# Reshaping a minibinder against a clostridial heavy metal-associated domain protein

A phenylalanine stood out on one helix of the target, a heavy metal-associated domain protein from Clostridia, where two helices of a 67-residue minibinder met around it.

Target sequence: MNIKNHIIKHFIKFKVVHSIPGRLRLKVSNASKIPQEAKEYDKYVVQGLKMLDGIKDVEFNYITGSVVITYDTKKTYEEKIVKWINKVIDIVLGDFKLIEENGQDNLEFVIDTLEQKLNEAIKTI

Starting binder: SLAKKIKEEFEKDAEIAKKLLKNLIKNSKKYGKKPGVIFLLFQLWFNYPVMKAISEEDIEKFLKENQ

That residue was the target's Phe96. The binder's second helix lay along the largely hydrophobic surface beside it, flanked by the first, while the third covered the target's N-terminal helix. All structures and binding outcomes described here came from computation, and none was measured. Each design was made from the incumbent, the best binder up to that point.

## Design 1: D13E and M51R

D13E in the first helix and M51R in the second raised predicted affinity, and both were carried forward. Binder Glu13 kept the aspartate's salt bridge to target Lys4 and its contact with Phe96. Binder Arg51, like the methionine, lay against target Ile8 and Phe96. Such similar contacts left the gain unexplained, and neither replacement could take sole credit.

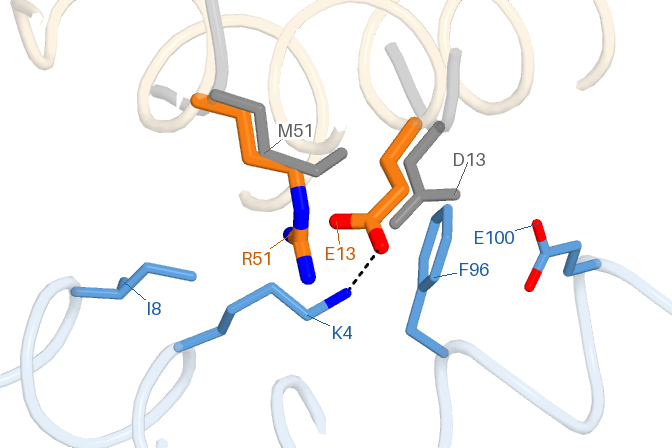
D13E and M51R, with old side chains gray, new ones orange, and target Lys4, Ile8, Phe96 and Glu100 blue. Only one of the repeated predictions is pictured each time, with dashes for its possible hydrogen bonds; the description keeps to bonds found in a majority of the models.

## Design 2: F39R and I59P

With F39R and I59P, predicted affinity was far lower. Binder Phe39 had nestled among target Val88, Ile91 and Leu114, whereas arginine met Met51 and Leu118. In the third helix, proline lost the isoleucine's contact with target Ile7. Either a charge at a hydrophobic patch or a proline straining the helix could have been responsible.

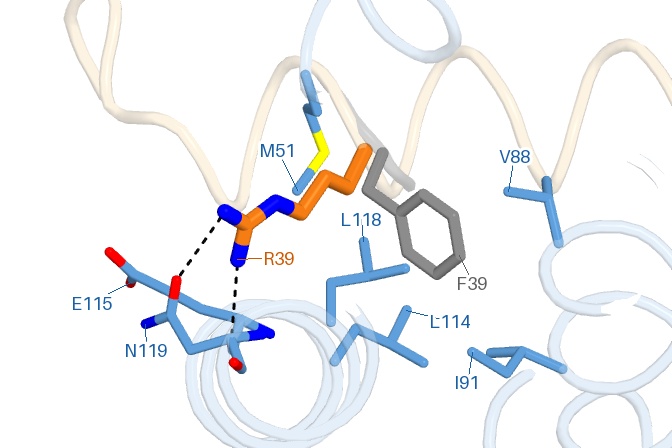
F39R among target Met51, Val88, Ile91, Leu114 and Leu118.

## Design 3: K33I and N47H

K33I and N47H gave higher predicted affinity and a new incumbent. The binder's loop position 33 had no lasting hold on the target before or after. Binder Asn47 had touched target Phe96; histidine also leaned on Val92 and hydrogen-bonded to its backbone. The ring plausibly fitted better, though its effect was not isolated.

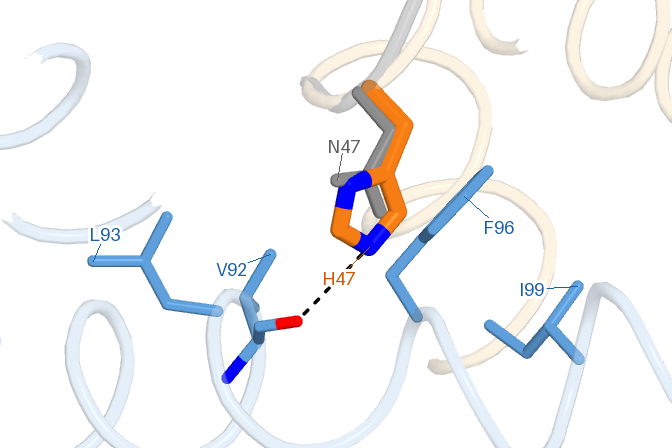
N47H beside target Val92, Leu93, Phe96 and Ile99.

## Design 4: Q43L and Y48R

Predicted affinity fell sharply with Q43L and Y48R, both in the second helix. Leucine kept the hydrophobic neighbours of binder Gln43 but could not supply its hydrogen bond to target Asp95. Binder Tyr48 had hydrogen-bonded to target Glu37, and arginine, despite its complementary charge, found no stable partner. Either loss may have mattered.

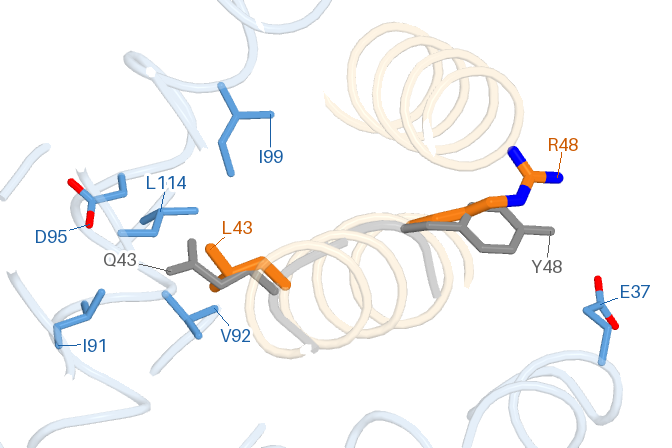
Q43L and Y48R with target Glu37, Val92, Asp95 and Ile99.

## Design 5: K22E and G36N

The pair K22E and G36N lowered predicted affinity. Binder Lys22 had only grazed target Tyr41, and glutamate lost even that. The backbone of binder Gly36 had hydrogen-bonded to target Glu115; asparagine bonded to both Glu115 and the Ile111 backbone. However, binder Pro35 and Phe39 lost contacts, suggesting that the added side chain displaced its neighbours.

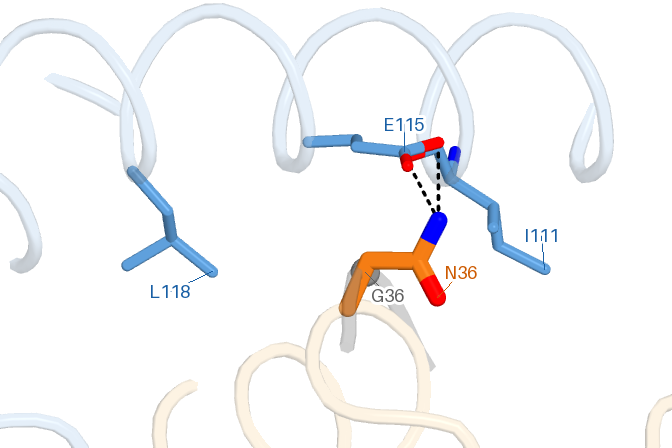
G36N near target Ile111, Glu115 and Leu118.

## Design 6: L41K

L41K alone left predicted affinity far lower. Binder Leu41, in the second helix, had rested against target Tyr44. The variant could not be placed reliably on the target, so its contacts were unknown, but a charged amine probably suited this hydrophobic spot poorly.

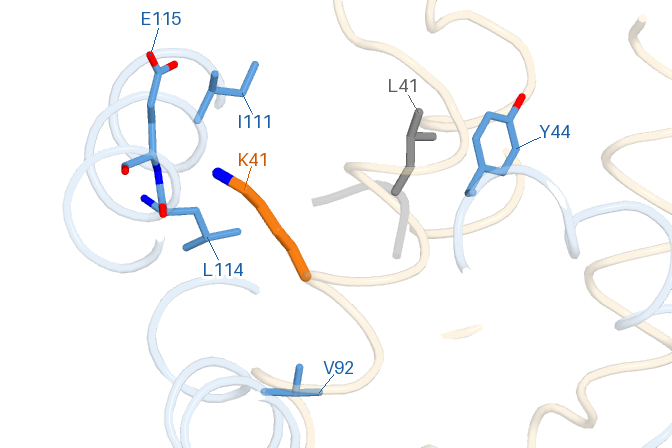
L41K laid onto the earlier design's pose, with target Tyr44, Val92, Ile111 and Leu114.

## Design 7: H47N and P49V

Combining H47N with P49V brought predicted affinity down. Binder Asn47 retained the hydrogen bond to the backbone of target Val92 but lost the ring's packing against that residue. At binder position 49, valine kept target Ala38 and exchanged Pro35 for Ile34. The result was consistent with a preference for histidine, without proving one.

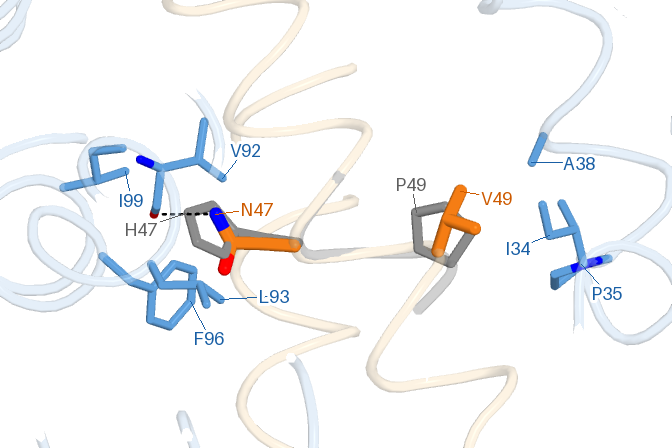
H47N and P49V with target Ile34, Pro35, Ala38, Val92 and Phe96.

## Design 8: R51L

Predicted affinity was lower after the single replacement R51L. Binder Arg51 had spanned target Ile8 and Phe96, while leucine reached only Ile8. Arginine's long hydrocarbon stem can serve as a packing surface, and reach seemed to matter more here than hydrophobicity.

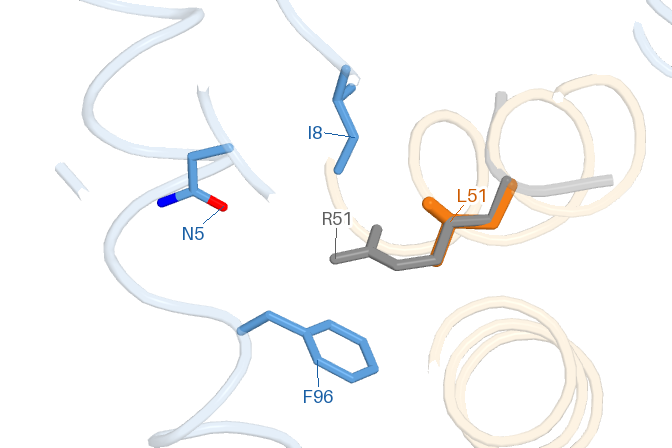
R51L beside target Asn5, Ile8 and Phe96.

## Design 9: W45S

W45S raised predicted affinity and joined the incumbent. Binder Trp45 had lain against target Tyr41 and Val45 and hydrogen-bonded to the Ala38 backbone; serine merely brushed the surface. Meanwhile binder Phe42 gained target Gly48 and Leu49, and binder Phe46 gained target Ile12. Removing a bulky ring may have let the second helix seat these phenylalanines better.

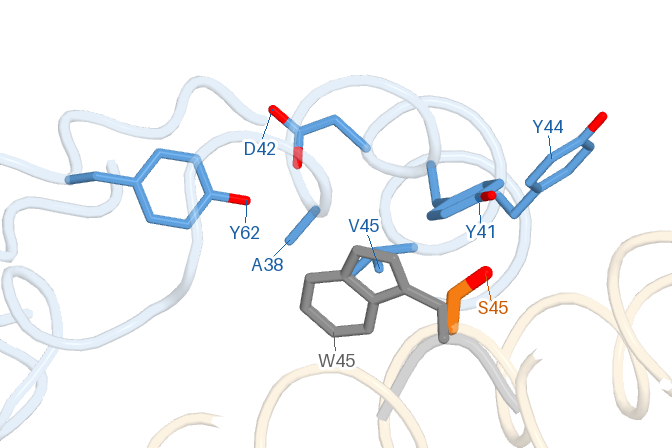
W45S facing target Ala38, Tyr41, Tyr44 and Val45.

## Design 10: F10L and S45Y

Together, F10L and S45Y gave lower predicted affinity. Binder Phe10 had covered target Lys4, Ile7 and Ile8, of which leucine kept only Lys4. Binder Tyr45 recovered tryptophan-like contacts and hydrogen-bonded to target Tyr62, but binder Phe42 lost target Leu49. Renewed crowding, thinner packing at position 10, or both could explain the decline.

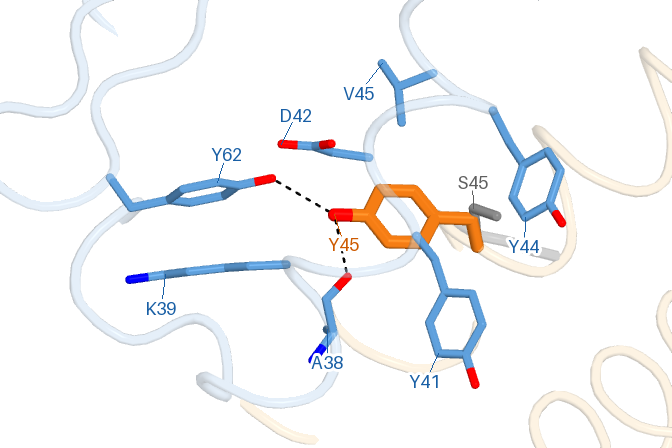
S45Y with target Ala38, Tyr41, Val45 and Tyr62.

## Design 11: P35E

P35E left predicted affinity essentially unchanged, and the incumbent stayed. At the start of the binder's second helix, both proline and glutamate touched target Glu115. The replacement brought like charges together, apparently at little net cost.

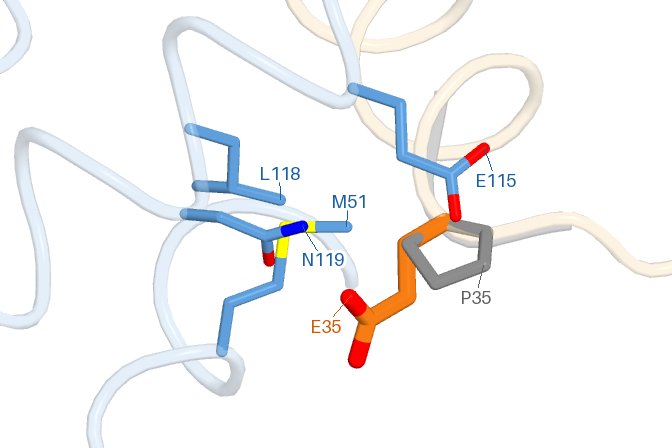
P35E near target Met51, Glu115 and Leu118.

## Design 12: F10I and L40F

A large drop in predicted affinity followed F10I and L40F. The binder shifted on the target, and its Ile10 held none of the phenylalanine's contacts. Binder Leu40 had fitted among target Ile99, Val110 and Leu114, whereas Phe40 ended up at target Ile12. The ring may have been too large for the original pocket, although the loss at position 10 could also have moved the binder.

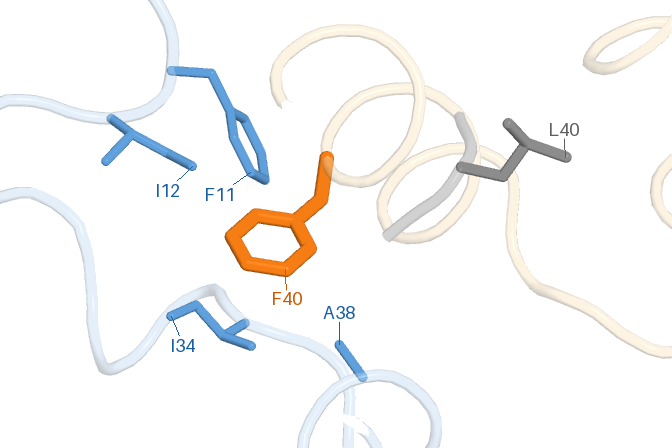
L40F with the old binder laid onto the new pose, near target Phe11, Ile12, Ile34 and Ala38.

## Design 13: L21F

With L21F, predicted affinity was about the same, so leucine was retained. In the binder's first helix, phenylalanine kept target Tyr41 and added Tyr44, while binder Ile25 lost its contact with that Tyr41. The larger side chain seemed simply to redistribute the packing.

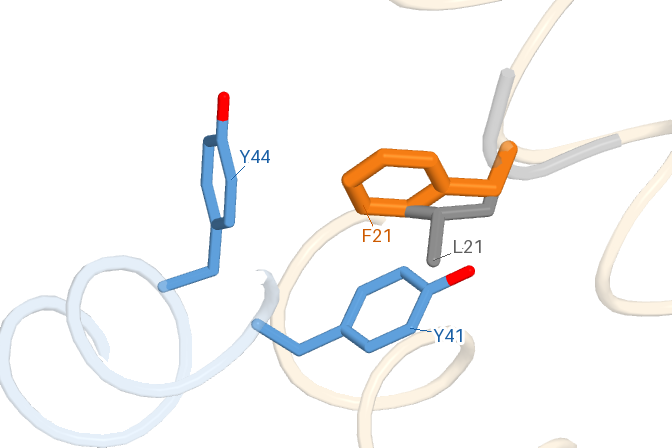
L21F beside target Tyr41 and Tyr44.

## Design 14: E13V

E13V lowered predicted affinity. Valine still touched target Phe96 and removed a negative charge near target Glu100, but it gave up the salt bridge to target Lys4. Binder Arg51 also slipped off Phe96. The salt bridge was probably worth more than any relief from repulsion.

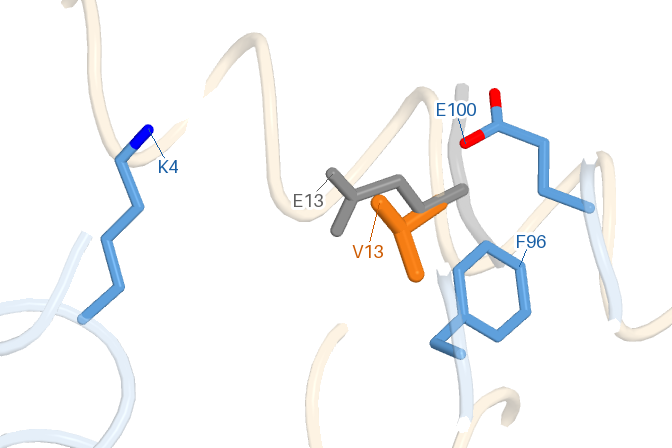
E13V with target Lys4, Phe96 and Glu100.

## Design 15: H47M and F62L

The design carrying H47M and F62L had lower predicted affinity. Binder Met47 spread onto target Asp95 and Ile99 but lacked histidine's hydrogen bond to the Val92 backbone. In the third helix, Leu62 kept target Ile7 and His10 and lost His6. Broader packing at position 47 apparently failed to offset the losses.

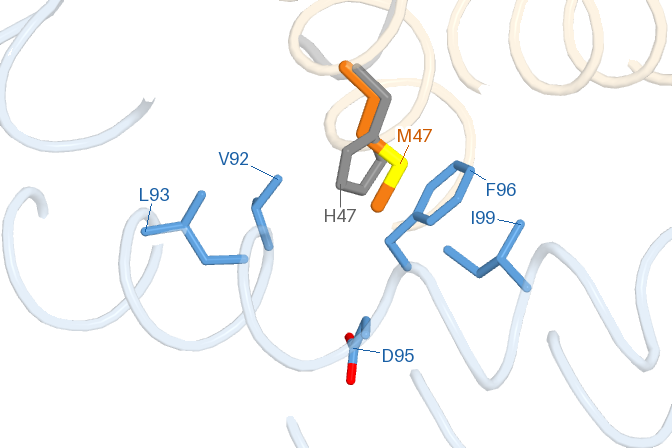
H47M among target Val92, Asp95, Phe96 and Ile99.

## Design 16: G36I and D58E

Predicted affinity declined with G36I and D58E. Binder Ile36 touched target Ile111, Leu114 and Glu115, but glycine's backbone hydrogen bond vanished, and binder Pro35, Val37 and Phe39 lost contacts. Binder Glu58 preserved the aspartate's salt bridge to target Lys33, making crowding at position 36 the likelier cause.

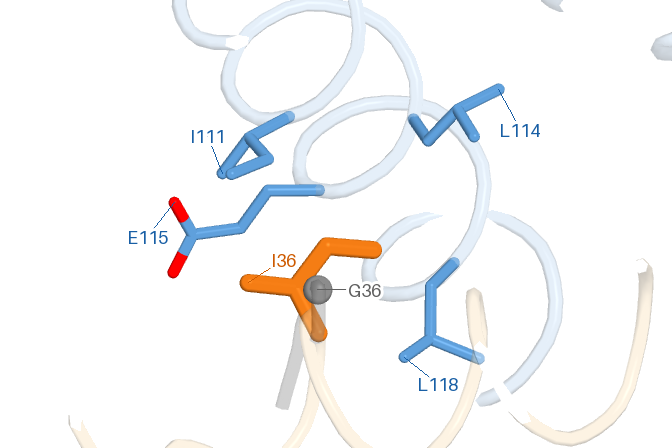
G36I against target Ile111, Leu114 and Glu115.

## Design 17: L40R and R51A

L40R with R51A yielded lower predicted affinity. Binder Arg40 occupied leucine's place among target Ile99, Val110 and Leu114, bringing charge to a hydrophobic pocket. Binder Ala51 no longer reached target Ile8 or Phe96. Both replacements plausibly carried a cost.

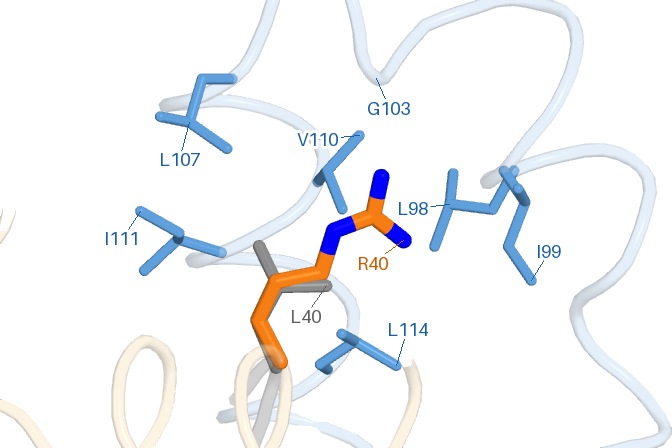
L40R among target Ile99, Val110 and Leu114.

## The final binder

Design 9 was the best overall, carrying D13E, K33I, W45S, N47H and M51R. Its predicted affinity was far higher than the starting binder's, and its interface was modelled with confidence.

Final binder: SLAKKIKEEFEKEAEIAKKLLKNLIKNSKKYGIKPGVIFLLFQLSFHYPVRKAISEEDIEKFLKENQ

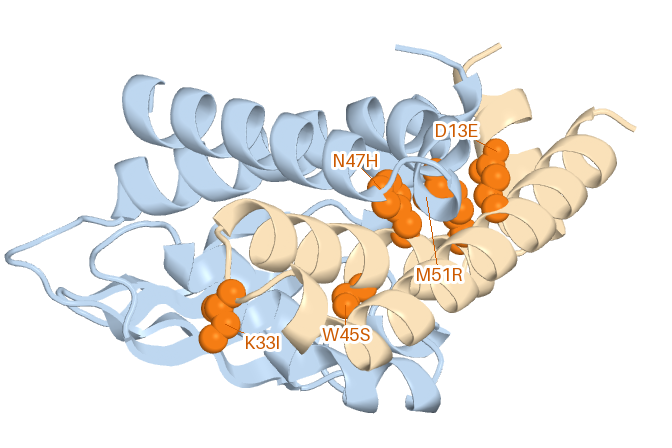
The final complex, with the target pale blue, the binder pale orange, and side chains that differ from the start as orange spheres.

## What this target wants from a binder

The predictions favored a hydrophobic core on the binder's second helix, made of Phe39, Leu40, Leu41, Phe42 and Phe46, with Phe10 and Phe62 covering the target's N-terminal helix. Within that core, they favored hydrogen-bond donors: binder Gln43 for target Asp95, and binder His47 for the backbone of target Val92. Around target Phe96, they preferred an acidic binder residue at 13, paired with target Lys4, and a long side chain at 51.

Single replacements supported the binder's Glu13, Leu41, Ser45 and Arg51; the other preferences rested on paired replacements or modelled contacts. Binder positions 21 and 35 each tolerated the replacement tried. The changes to avoid, on these predictions, were positive charge at binder positions 39 to 41, smaller side chains at 10 and 51, and added bulk at 36 and 45, where glycine and serine appeared to leave their neighbours room to settle against the target.